# Substitutions in a nanobody against tRNA 2-thiouridine synthesizing protein A

The target was tRNA 2-thiouridine synthesizing protein A from Micrococcales.

Target sequence: MTVHIDGGDLGCARLLVLLRDRARELAPGTVVHLTTSDPVAPVDLPAWCRLTGHRYLGPVPDGPPPATYAVEVVAGARATDPERPWHLAAGGAADG

Starting nanobody, numbered sequentially: QVQLQESGGGLVQPGGSLRLSCAASGFSVSKYVMSWVRQAPGEGREWVSDILASGGITFYADSVKGRFTIARDNVKNTLYLLMDSLKSDDTAVYYCARQRPNSTEYGDERFAHWGQGTQVTVSS

Backbone model:
Amino acid sequence: MTVHIDGGDLGCARLLVLLRDRARELAPGTVVHLTTSDPVAPVDLPAWCRLTGHRYLGPVPDGPPPATYAVEVVAGARATDPERPWHLAAGGAADG
Amino acid sequence: QVQLQESGGGLVQPGGSLRLSCAASGFSVSKYVMSWVRQAPGEGREWVSDILASGGITFYADSVKGRFTIARDNVKNTLYLLMDSLKSDDTAVYYCARQRPNSTEYGDERFAHWGQGTQVTVSS
């Protein structure tokens, strides 16, 4: 099953939050095609996938413009959370 | 040419703190995922922390969560690792590394460039 997400002109940090939220609702094995204009996406997506446990599949050559990247949802993958050690750096909360 | 140069390691007592620095040249640290990776004597490399290019998003290995903080200064083009509450198990050579864009690799192969390393020793 393939799900498409149009990231539009969202910056990559907001795209990652959107992806996190959608991946929580999707069955394991679902392939997400994320379309985005942000040139940071191929930089951050591979790392985000590794760190959350999802699988980065790379660019989709025939995907919608300007660029589309594929991520496979994996069972038991870690969600990012603003109040956790892997959260966005703006938060000050620690859980030692 | 891309260069990464770590500094700030040393000998510290358990419970102590250190700040490691990684001066980067030939690229902007703000444009890449930057990482700290450590290697204890006789062990394989252990990933410690990432800071993503976008938004200052950070990740930590479970072994260092709550004790270590990764940060960067885009003006100085420098990566930092602030280490608090150090333990003997933190003794290692610490490397900064730059991740390849678009990599599907999950091991050390995802790093195209490494620094020379700086030794951190935690002992009483």

Every structure and binding effect here was computed rather than measured, and each verdict reflects how a predicted interface was judged.

## Step 1: Tyrosine 32 to histidine, glycine 55 to aspartate, threonine 104 to serine

The binder's Tyr32 grazed target Val43, Gly55 had no stable partner, and Thr104 rested on target Tyr56 and Leu57. In this variant, the predicted hold on the target was weaker. No reliable pose emerged to show which substitution was responsible. The starting design remained the parent, the best design so far and the base for further substitutions.

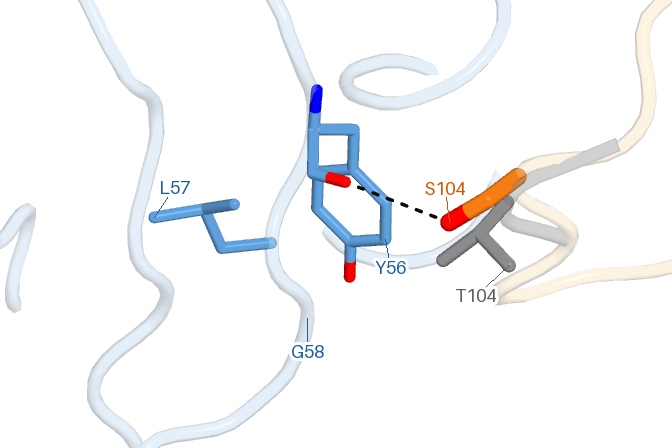
Threonine 104 to serine, with the old side chain gray, the new one orange, and target Tyr56, Leu57 and Gly58 blue. Each close-up shows one of several predicted models, with close polar atoms joined by dashes; the text goes by what most predictions agree on, which may be fewer bonds.

## Step 2: Serine 103 to arginine

Ser103, in the binder's CDR3 loop, only brushed target Pro46 and Tyr56. The predicted effect of arginine on binding was strongly negative. The variant could not be placed reliably, but a long, positive side chain may be hard to accommodate here.

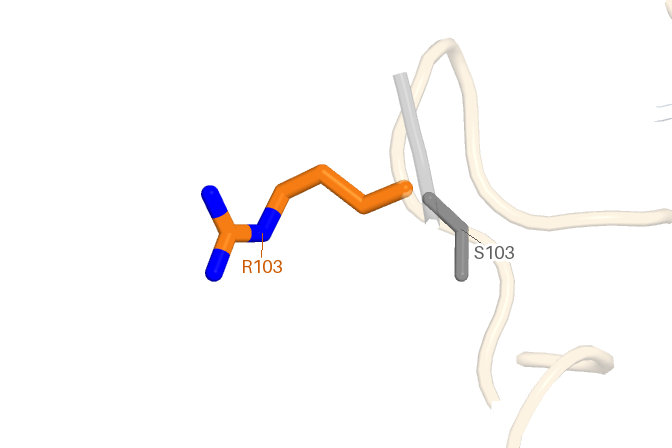
Serine 103 to arginine, overlaid on the parent's pose, with no target residue close enough to draw.

## Step 3: Alanine 53 to aspartate, isoleucine 57 to valine, threonine 104 to valine

The binder's Ala53 backbone hydrogen-bonded to target Asp44, Ile57 touched target Leu88, and Thr104 met target Tyr56 and Leu57. Given these substitutions, the binder was expected to bind far worse. Its pose was uncertain. Repulsion between the new Asp53 and target Asp44 was plausible, though that substitution was never tested alone.

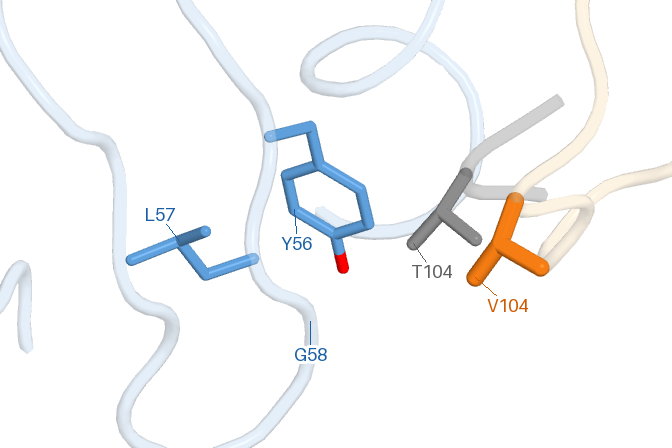
Threonine 104 to valine, overlaid on the parent's pose beside target Tyr56, Leu57 and Gly58.

## Step 4: Tyrosine 106 to proline

The binder's Tyr106 lay against target Arg50 and hydrogen-bonded to the backbone of target His54. In the proline variant, the modelled hold was weaker, with no dependable pose. Proline restricts the backbone and lacks an amide hydrogen, so it may have distorted CDR3.

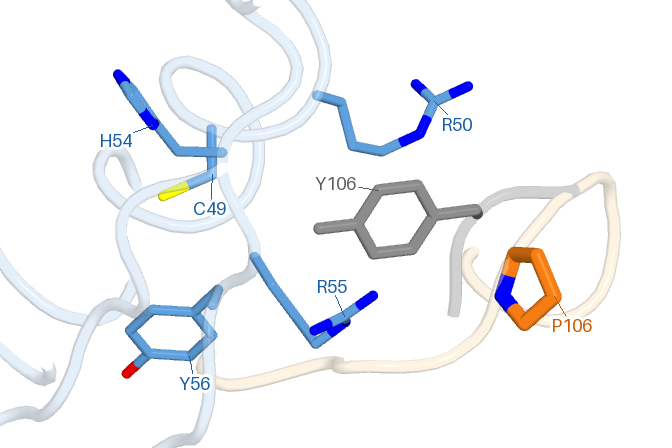
Tyrosine 106 to proline, near target Arg50, His54 and Tyr56.

## Step 5: Isoleucine 57 to methionine, threonine 104 to phenylalanine

Ile57, in the binder's CDR2, touched target Leu88, while Thr104 met target Tyr56 and Leu57. The computed effect on binding was positive, and this variant became the parent.

In a shifted pose, Met57 reached target Leu16 and Trp86, and Phe104 covered target Tyr56, Leu57 and Gly58. The binder's Asn102 traded packing on target Pro42 for Tyr56, and its Tyr106 lost the hydrogen bond to target His54. Broader nonpolar contact probably helped, although neither substitution could be credited separately.

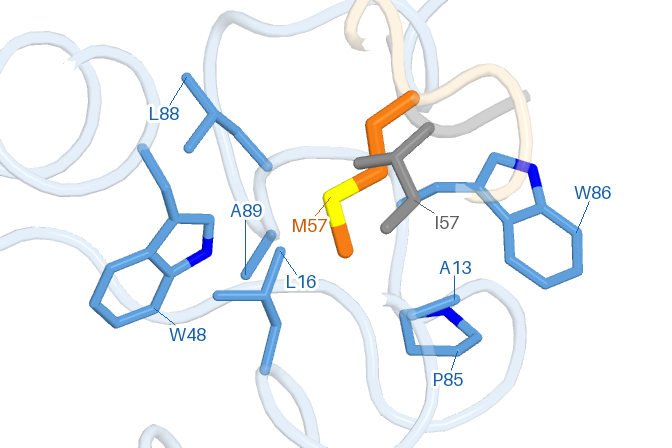
Isoleucine 57 to methionine, among target Ala13, Leu16, Trp86 and Leu88.

## Step 6: Phenylalanine 104 to aspartate, tyrosine 106 to glutamate, phenylalanine 111 to tyrosine

The binder's Phe104 covered target Tyr56 through Gly58, Tyr106 leaned on target Arg50, and Phe111 had no consistent contact. With these substitutions, the binder was predicted to bind about as well, so the parent was retained.

The pose moved, leaving Asp104 grazing target Arg50 and Tyr56, and Glu106 and Tyr111 without stable partners. New packing by the binder's Ala53 on target Val40 and Asn102 on target Pro42 may have offset the losses.

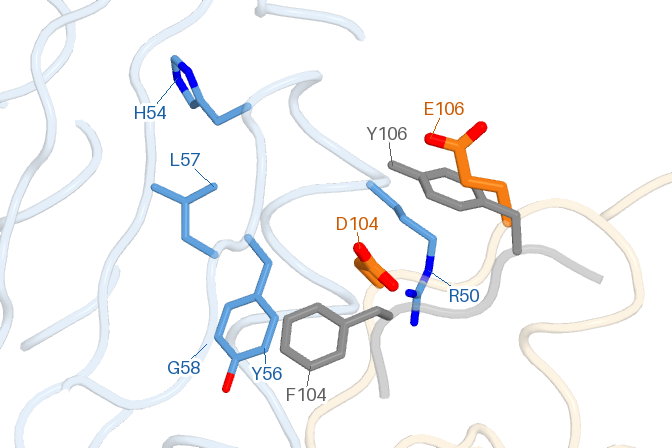
Phenylalanine 104 to aspartate and tyrosine 106 to glutamate, near target Arg50, His54 and Tyr56.

## Step 7: Methionine 57 to isoleucine, glutamine 99 to asparagine, asparagine 102 to histidine

The binder's Met57 touched target Leu16 and Trp86, Gln99 hydrogen-bonded to target Arg50, and Asn102 hydrogen-bonded to target Tyr56 and, backbone to backbone, Pro42. This variant's predicted hold was weaker.

In the altered pose, Ile57 met target Ala13 and Leu16, Asn99 only skimmed target Arg50, and His102 kept the backbone bond but lost target Tyr56. The missing side-chain hydrogen bonds may have outweighed a new salt bridge between binder Asp50 and target Arg50.

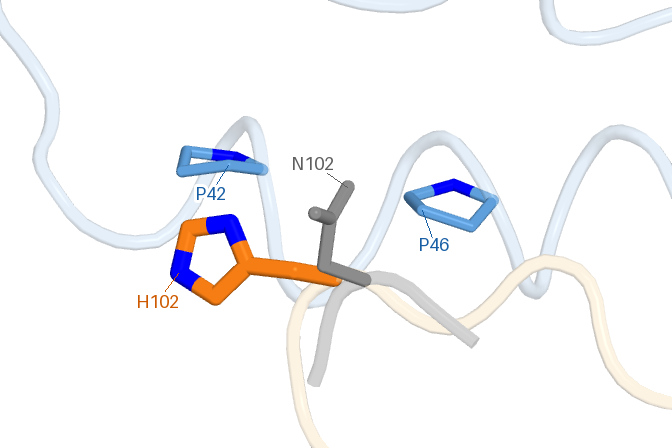
Asparagine 102 to histidine near target Pro42 and Pro46, with the parent overlaid on the new pose.

## Step 8: Serine 54 to valine, phenylalanine 104 to lysine

The binder's Ser54 nestled against target Cys12 and Ala13 and hydrogen-bonded to target Asp44 through both backbone and side chain. Phe104 covered target Tyr56 through Gly58. The predicted effect was strongly negative, and no trustworthy pose resulted. Branched valine lacks a hydroxyl and probably suited serine's niche poorly, though lysine may have contributed.

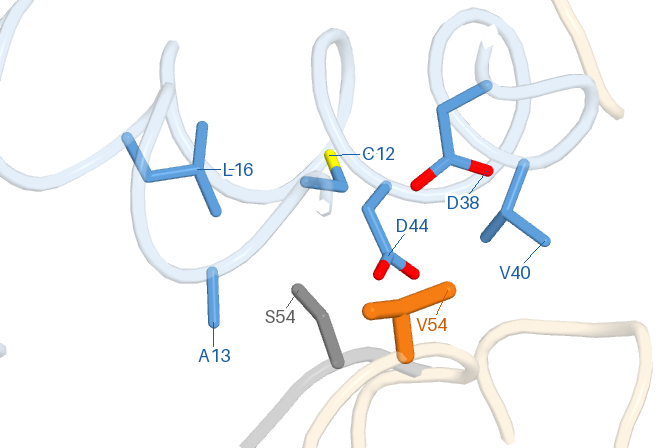
Serine 54 to valine, near target Cys12, Ala13 and Asp44.

## Step 9: Leucine 52 to phenylalanine

Leu52, in the binder's CDR2, sat against target Asp44 and Trp48. Given phenylalanine, the binder was expected to bind better, and the substitution was carried forward.

The ring kept those partners and added target Leu16, Ala47 and Leu51. As the pose adjusted, the binder's Ala53 reached target Val40, and its Ser54 hydrogen-bonded to the backbone of target Ala13. The larger side chain likely filled a mostly hydrophobic patch on the target's helices more completely.

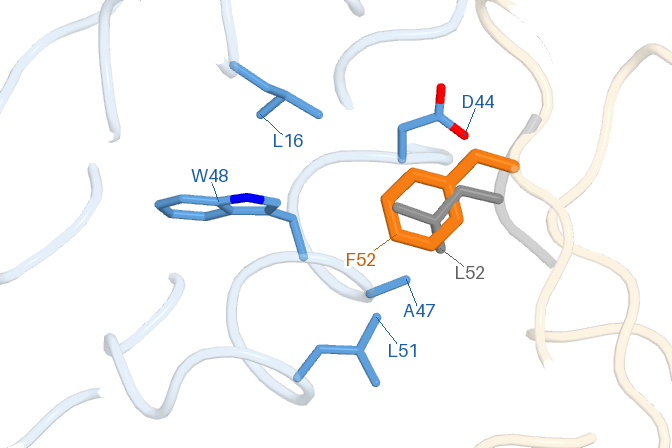
Leucine 52 to phenylalanine, among target Leu16, Asp44, Ala47, Trp48 and Leu51.

## Step 10: Tyrosine 32 to tryptophan, arginine 110 to histidine

The binder's Tyr32 grazed target Val43, while Arg110 touched target Gly96 and, despite their like charges, target Arg50. In this variant, the computed hold was weaker.

Trp32 still made only glancing contact, and His110 had no stable partner. The binder's Pro101 also lost target Val43, and its Glu105 backbone lost a hydrogen bond to target Arg50. Arg110 may have helped position CDR3, but its role was not isolated.

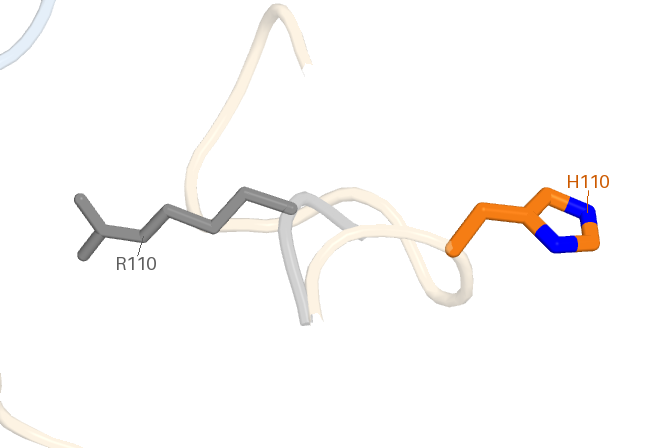
Arginine 110 to histidine, with the parent overlaid on the new pose and no target residue within drawing range.

## Step 11: Phenylalanine 52 to serine, serine 54 to tyrosine

The binder's Phe52 filled the patch around target Trp48, and Ser54 hydrogen-bonded to target Ala13 and Asp44. The modelled effect on binding was severely negative, with no convincing placement. The pair probably removed bulk where it was useful and added it where room was scarce.

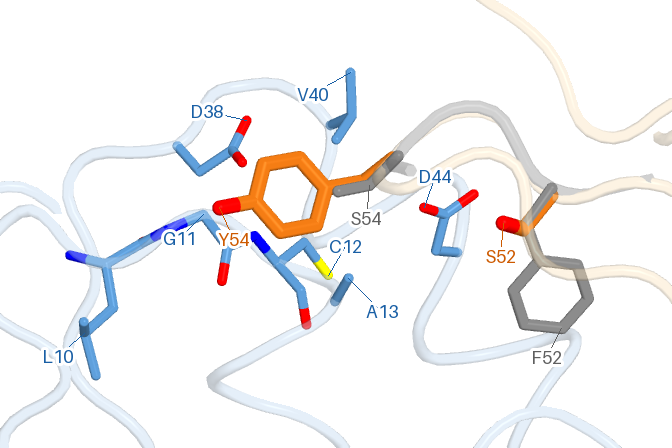
Phenylalanine 52 to serine and serine 54 to tyrosine, overlaid on the parent's pose near target Cys12, Ala13 and Asp44.

## Step 12: Asparagine 102 to leucine, tyrosine 106 to glycine

The binder's Asn102 hydrogen-bonded to target Pro42 and Tyr56, and Tyr106 rested on target Arg50. With both replaced, the binder was predicted to bind much worse.

The pose changed: Leu102 merely brushed target Pro46, Gly106 had no lasting contact, and the binder's Phe104 slipped off target Leu57 and Gly58. Losing asparagine's hydrogen bonds likely mattered, perhaps compounded by glycine's flexibility.

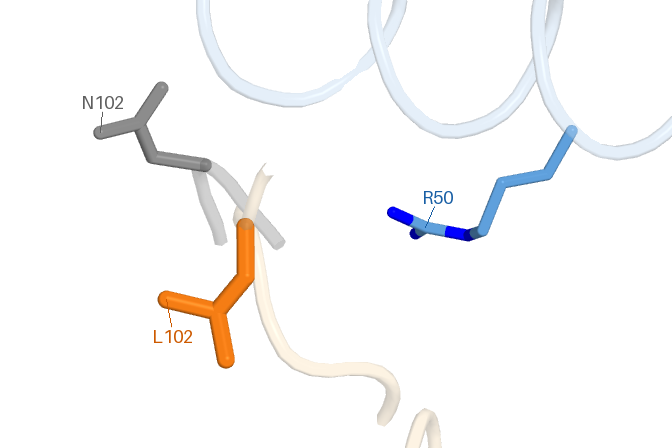
Asparagine 102 to leucine near target Arg50, with the parent overlaid on the new pose.

## Step 13: Valine 33 to tyrosine, serine 54 to valine, phenylalanine 59 to aspartate

Val33, in the binder's CDR1, touched target Val43, Asp44 and Ala47. Ser54 bonded to target Ala13 and Asp44, and Phe59 lay against target Leu51 and Trp86. This variant's predicted hold was far weaker, and its pose was unresolved. Crowding at binder positions 33 and 54, or a charge facing nonpolar surface at 59, could each have contributed.

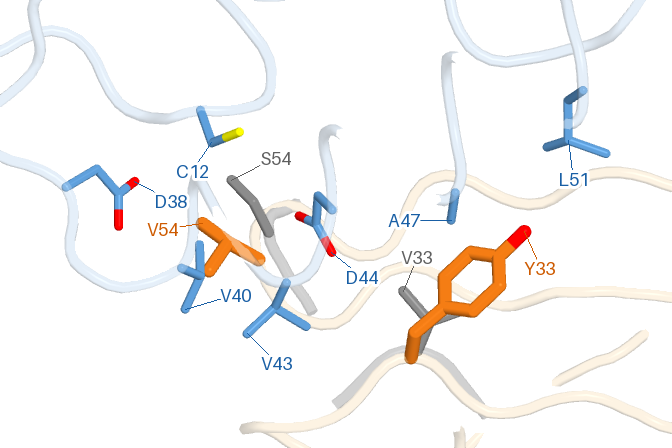
Valine 33 to tyrosine and serine 54 to valine, overlaid on the parent's pose near target Cys12, Val43, Asp44 and Ala47.

## Step 14: Asparagine 102 to glycine

The binder's Asn102 packed against and hydrogen-bonded to target Tyr56, while its backbone paired with that of target Pro42. The computed effect of glycine was negative. Only the backbone bond survived, suggesting that the side chain itself mattered. Histidine and leucine had likewise lost the bond to target Tyr56.

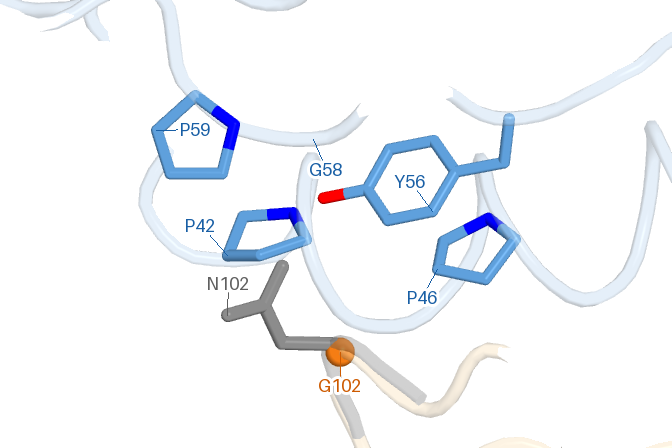
Asparagine 102 to glycine, near target Pro42, Pro46 and Tyr56.

## Step 15: Methionine 57 to leucine

The binder's Met57 touched target Ala13, Leu16 and Trp86. Given leucine, the binder was expected to bind about the same, and methionine stayed. Leu57 retained only target Ala13, so methionine's extra reach apparently counted for little in this parent.

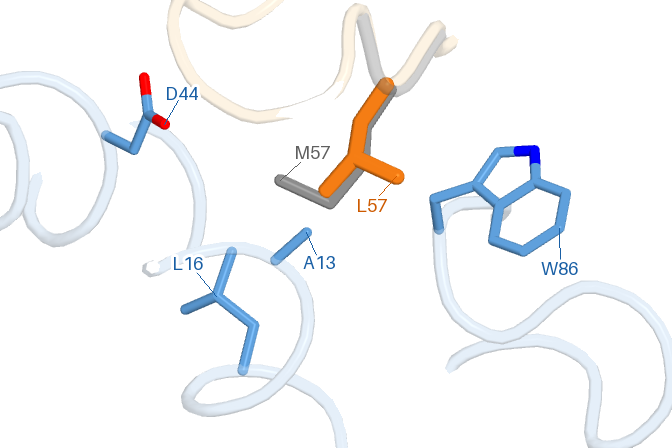
Methionine 57 to leucine, near target Ala13, Leu16 and Trp86.

## Step 16: Phenylalanine 52 to leucine, glycine 107 to isoleucine

The binder's Phe52 occupied the patch around target Trp48, whereas Gly107 had no regular partner. In this variant, the modelled hold was much weaker, with no credible pose. Undoing step 9 probably cost packing, but earlier parents had docked with Leu52, so Ile107 may also have strained CDR3.

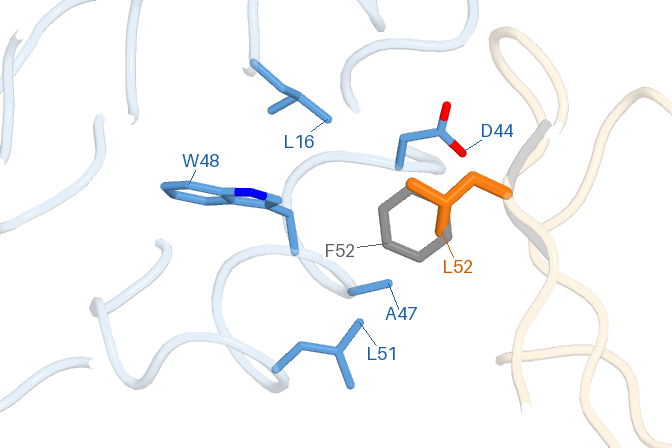
Phenylalanine 52 to leucine, overlaid on the parent's pose among target Leu16, Trp48 and Leu51.

## Step 17: Phenylalanine 59 to leucine, tyrosine 106 to arginine, arginine 110 to asparagine

The binder's Phe59 met target Leu51 and Trp86, while its Tyr106 and Arg110 both touched target Arg50. The predicted effect was strongly negative. No pose was firm enough to interpret, but reduced packing by Leu59 and repulsion between Arg106 and target Arg50 were possible causes.

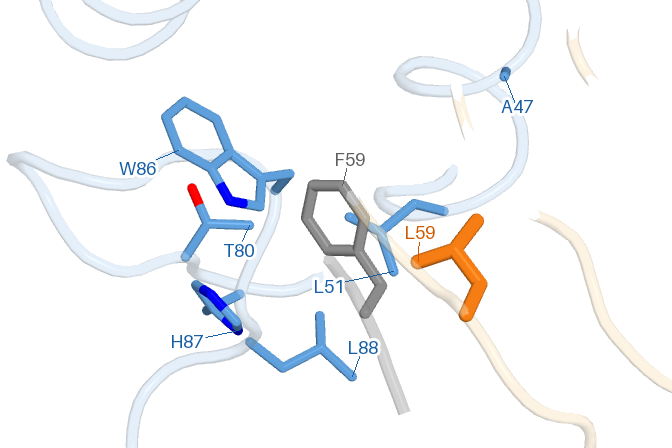
Phenylalanine 59 to leucine, near target Ala47, Leu51 and Trp86.

## Step 18: Phenylalanine 104 to aspartate, tyrosine 106 to glutamate, phenylalanine 111 to tyrosine

As in step 6, the binder's Phe104 covered target Tyr56 through Gly58, Tyr106 touched target Arg50, and Phe111 lacked a stable partner. Given these substitutions, the binder was predicted to bind better, and all were kept.

Asp104 only grazed target Arg50 and Tyr56, Glu106 and Tyr111 made no lasting contact, and the binder's Ser54 lost its bond to target Ala13. The contacts therefore did not explain the gain, although longer-range attraction to target Arg50 was conceivable. The same set had been roughly neutral before the binder carried Phe52, so its value appeared to depend on the parent.

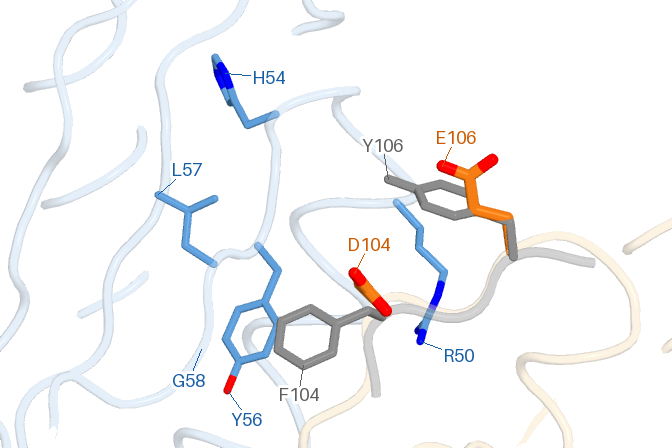
Phenylalanine 104 to aspartate and tyrosine 106 to glutamate, beside target Arg50, Tyr56 and Leu57.

## What the predictions favored

The best design combined steps 5, 9 and 18, carrying Phe52, Met57, Asp104, Glu106 and Tyr111. It had a confidently modelled interface and was predicted to bind far better than the start.

Final sequence: QVQLQESGGGLVQPGGSLRLSCAASGFSVSKYVMSWVRQAPGEGREWVSDIFASGGMTFYADSVKGRFTIARDNVKNTLYLLMDSLKSDDTAVYYCARQRPNSDEEGDERYAHWGQGTQVTVSS

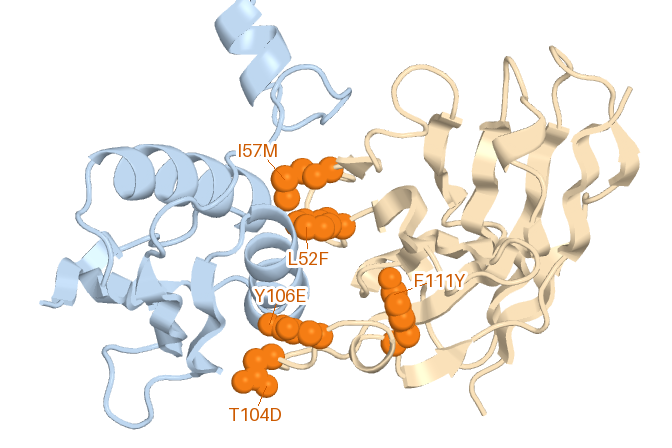
The final complex, with the target pale blue, the binder pale orange and side chains that differ from the start as orange spheres.

The predictions favored a hydrophobic binder face against target Leu16, Ala47, Trp48, Leu51 and Trp86. An aromatic ring at binder position 52 was the clearest single gain. Around it lay the binder's Val33, Trp47 and Phe59, and a nonpolar residue at 57, where methionine and leucine performed similarly.

They also favored precise polar contacts: the binder's small Ala53 and Ser54 bonding to target Asp44, Asn102 bonding to target Pro42 and Tyr56, and Gln99 and the CDR3 backbone bonding to target Arg50. Acidic residues at binder positions 104 and 106 were favored as a set with Tyr111, once Phe52 was present.

In the binder, the predictions directly disfavored glycine at 102, arginine at 103 and proline at 106. Less certainly, because these came with other substitutions, they argued against shrinking Phe52 or Phe59, enlarging Ser54, replacing Arg110, or putting an acid at 53, beside target Asp44.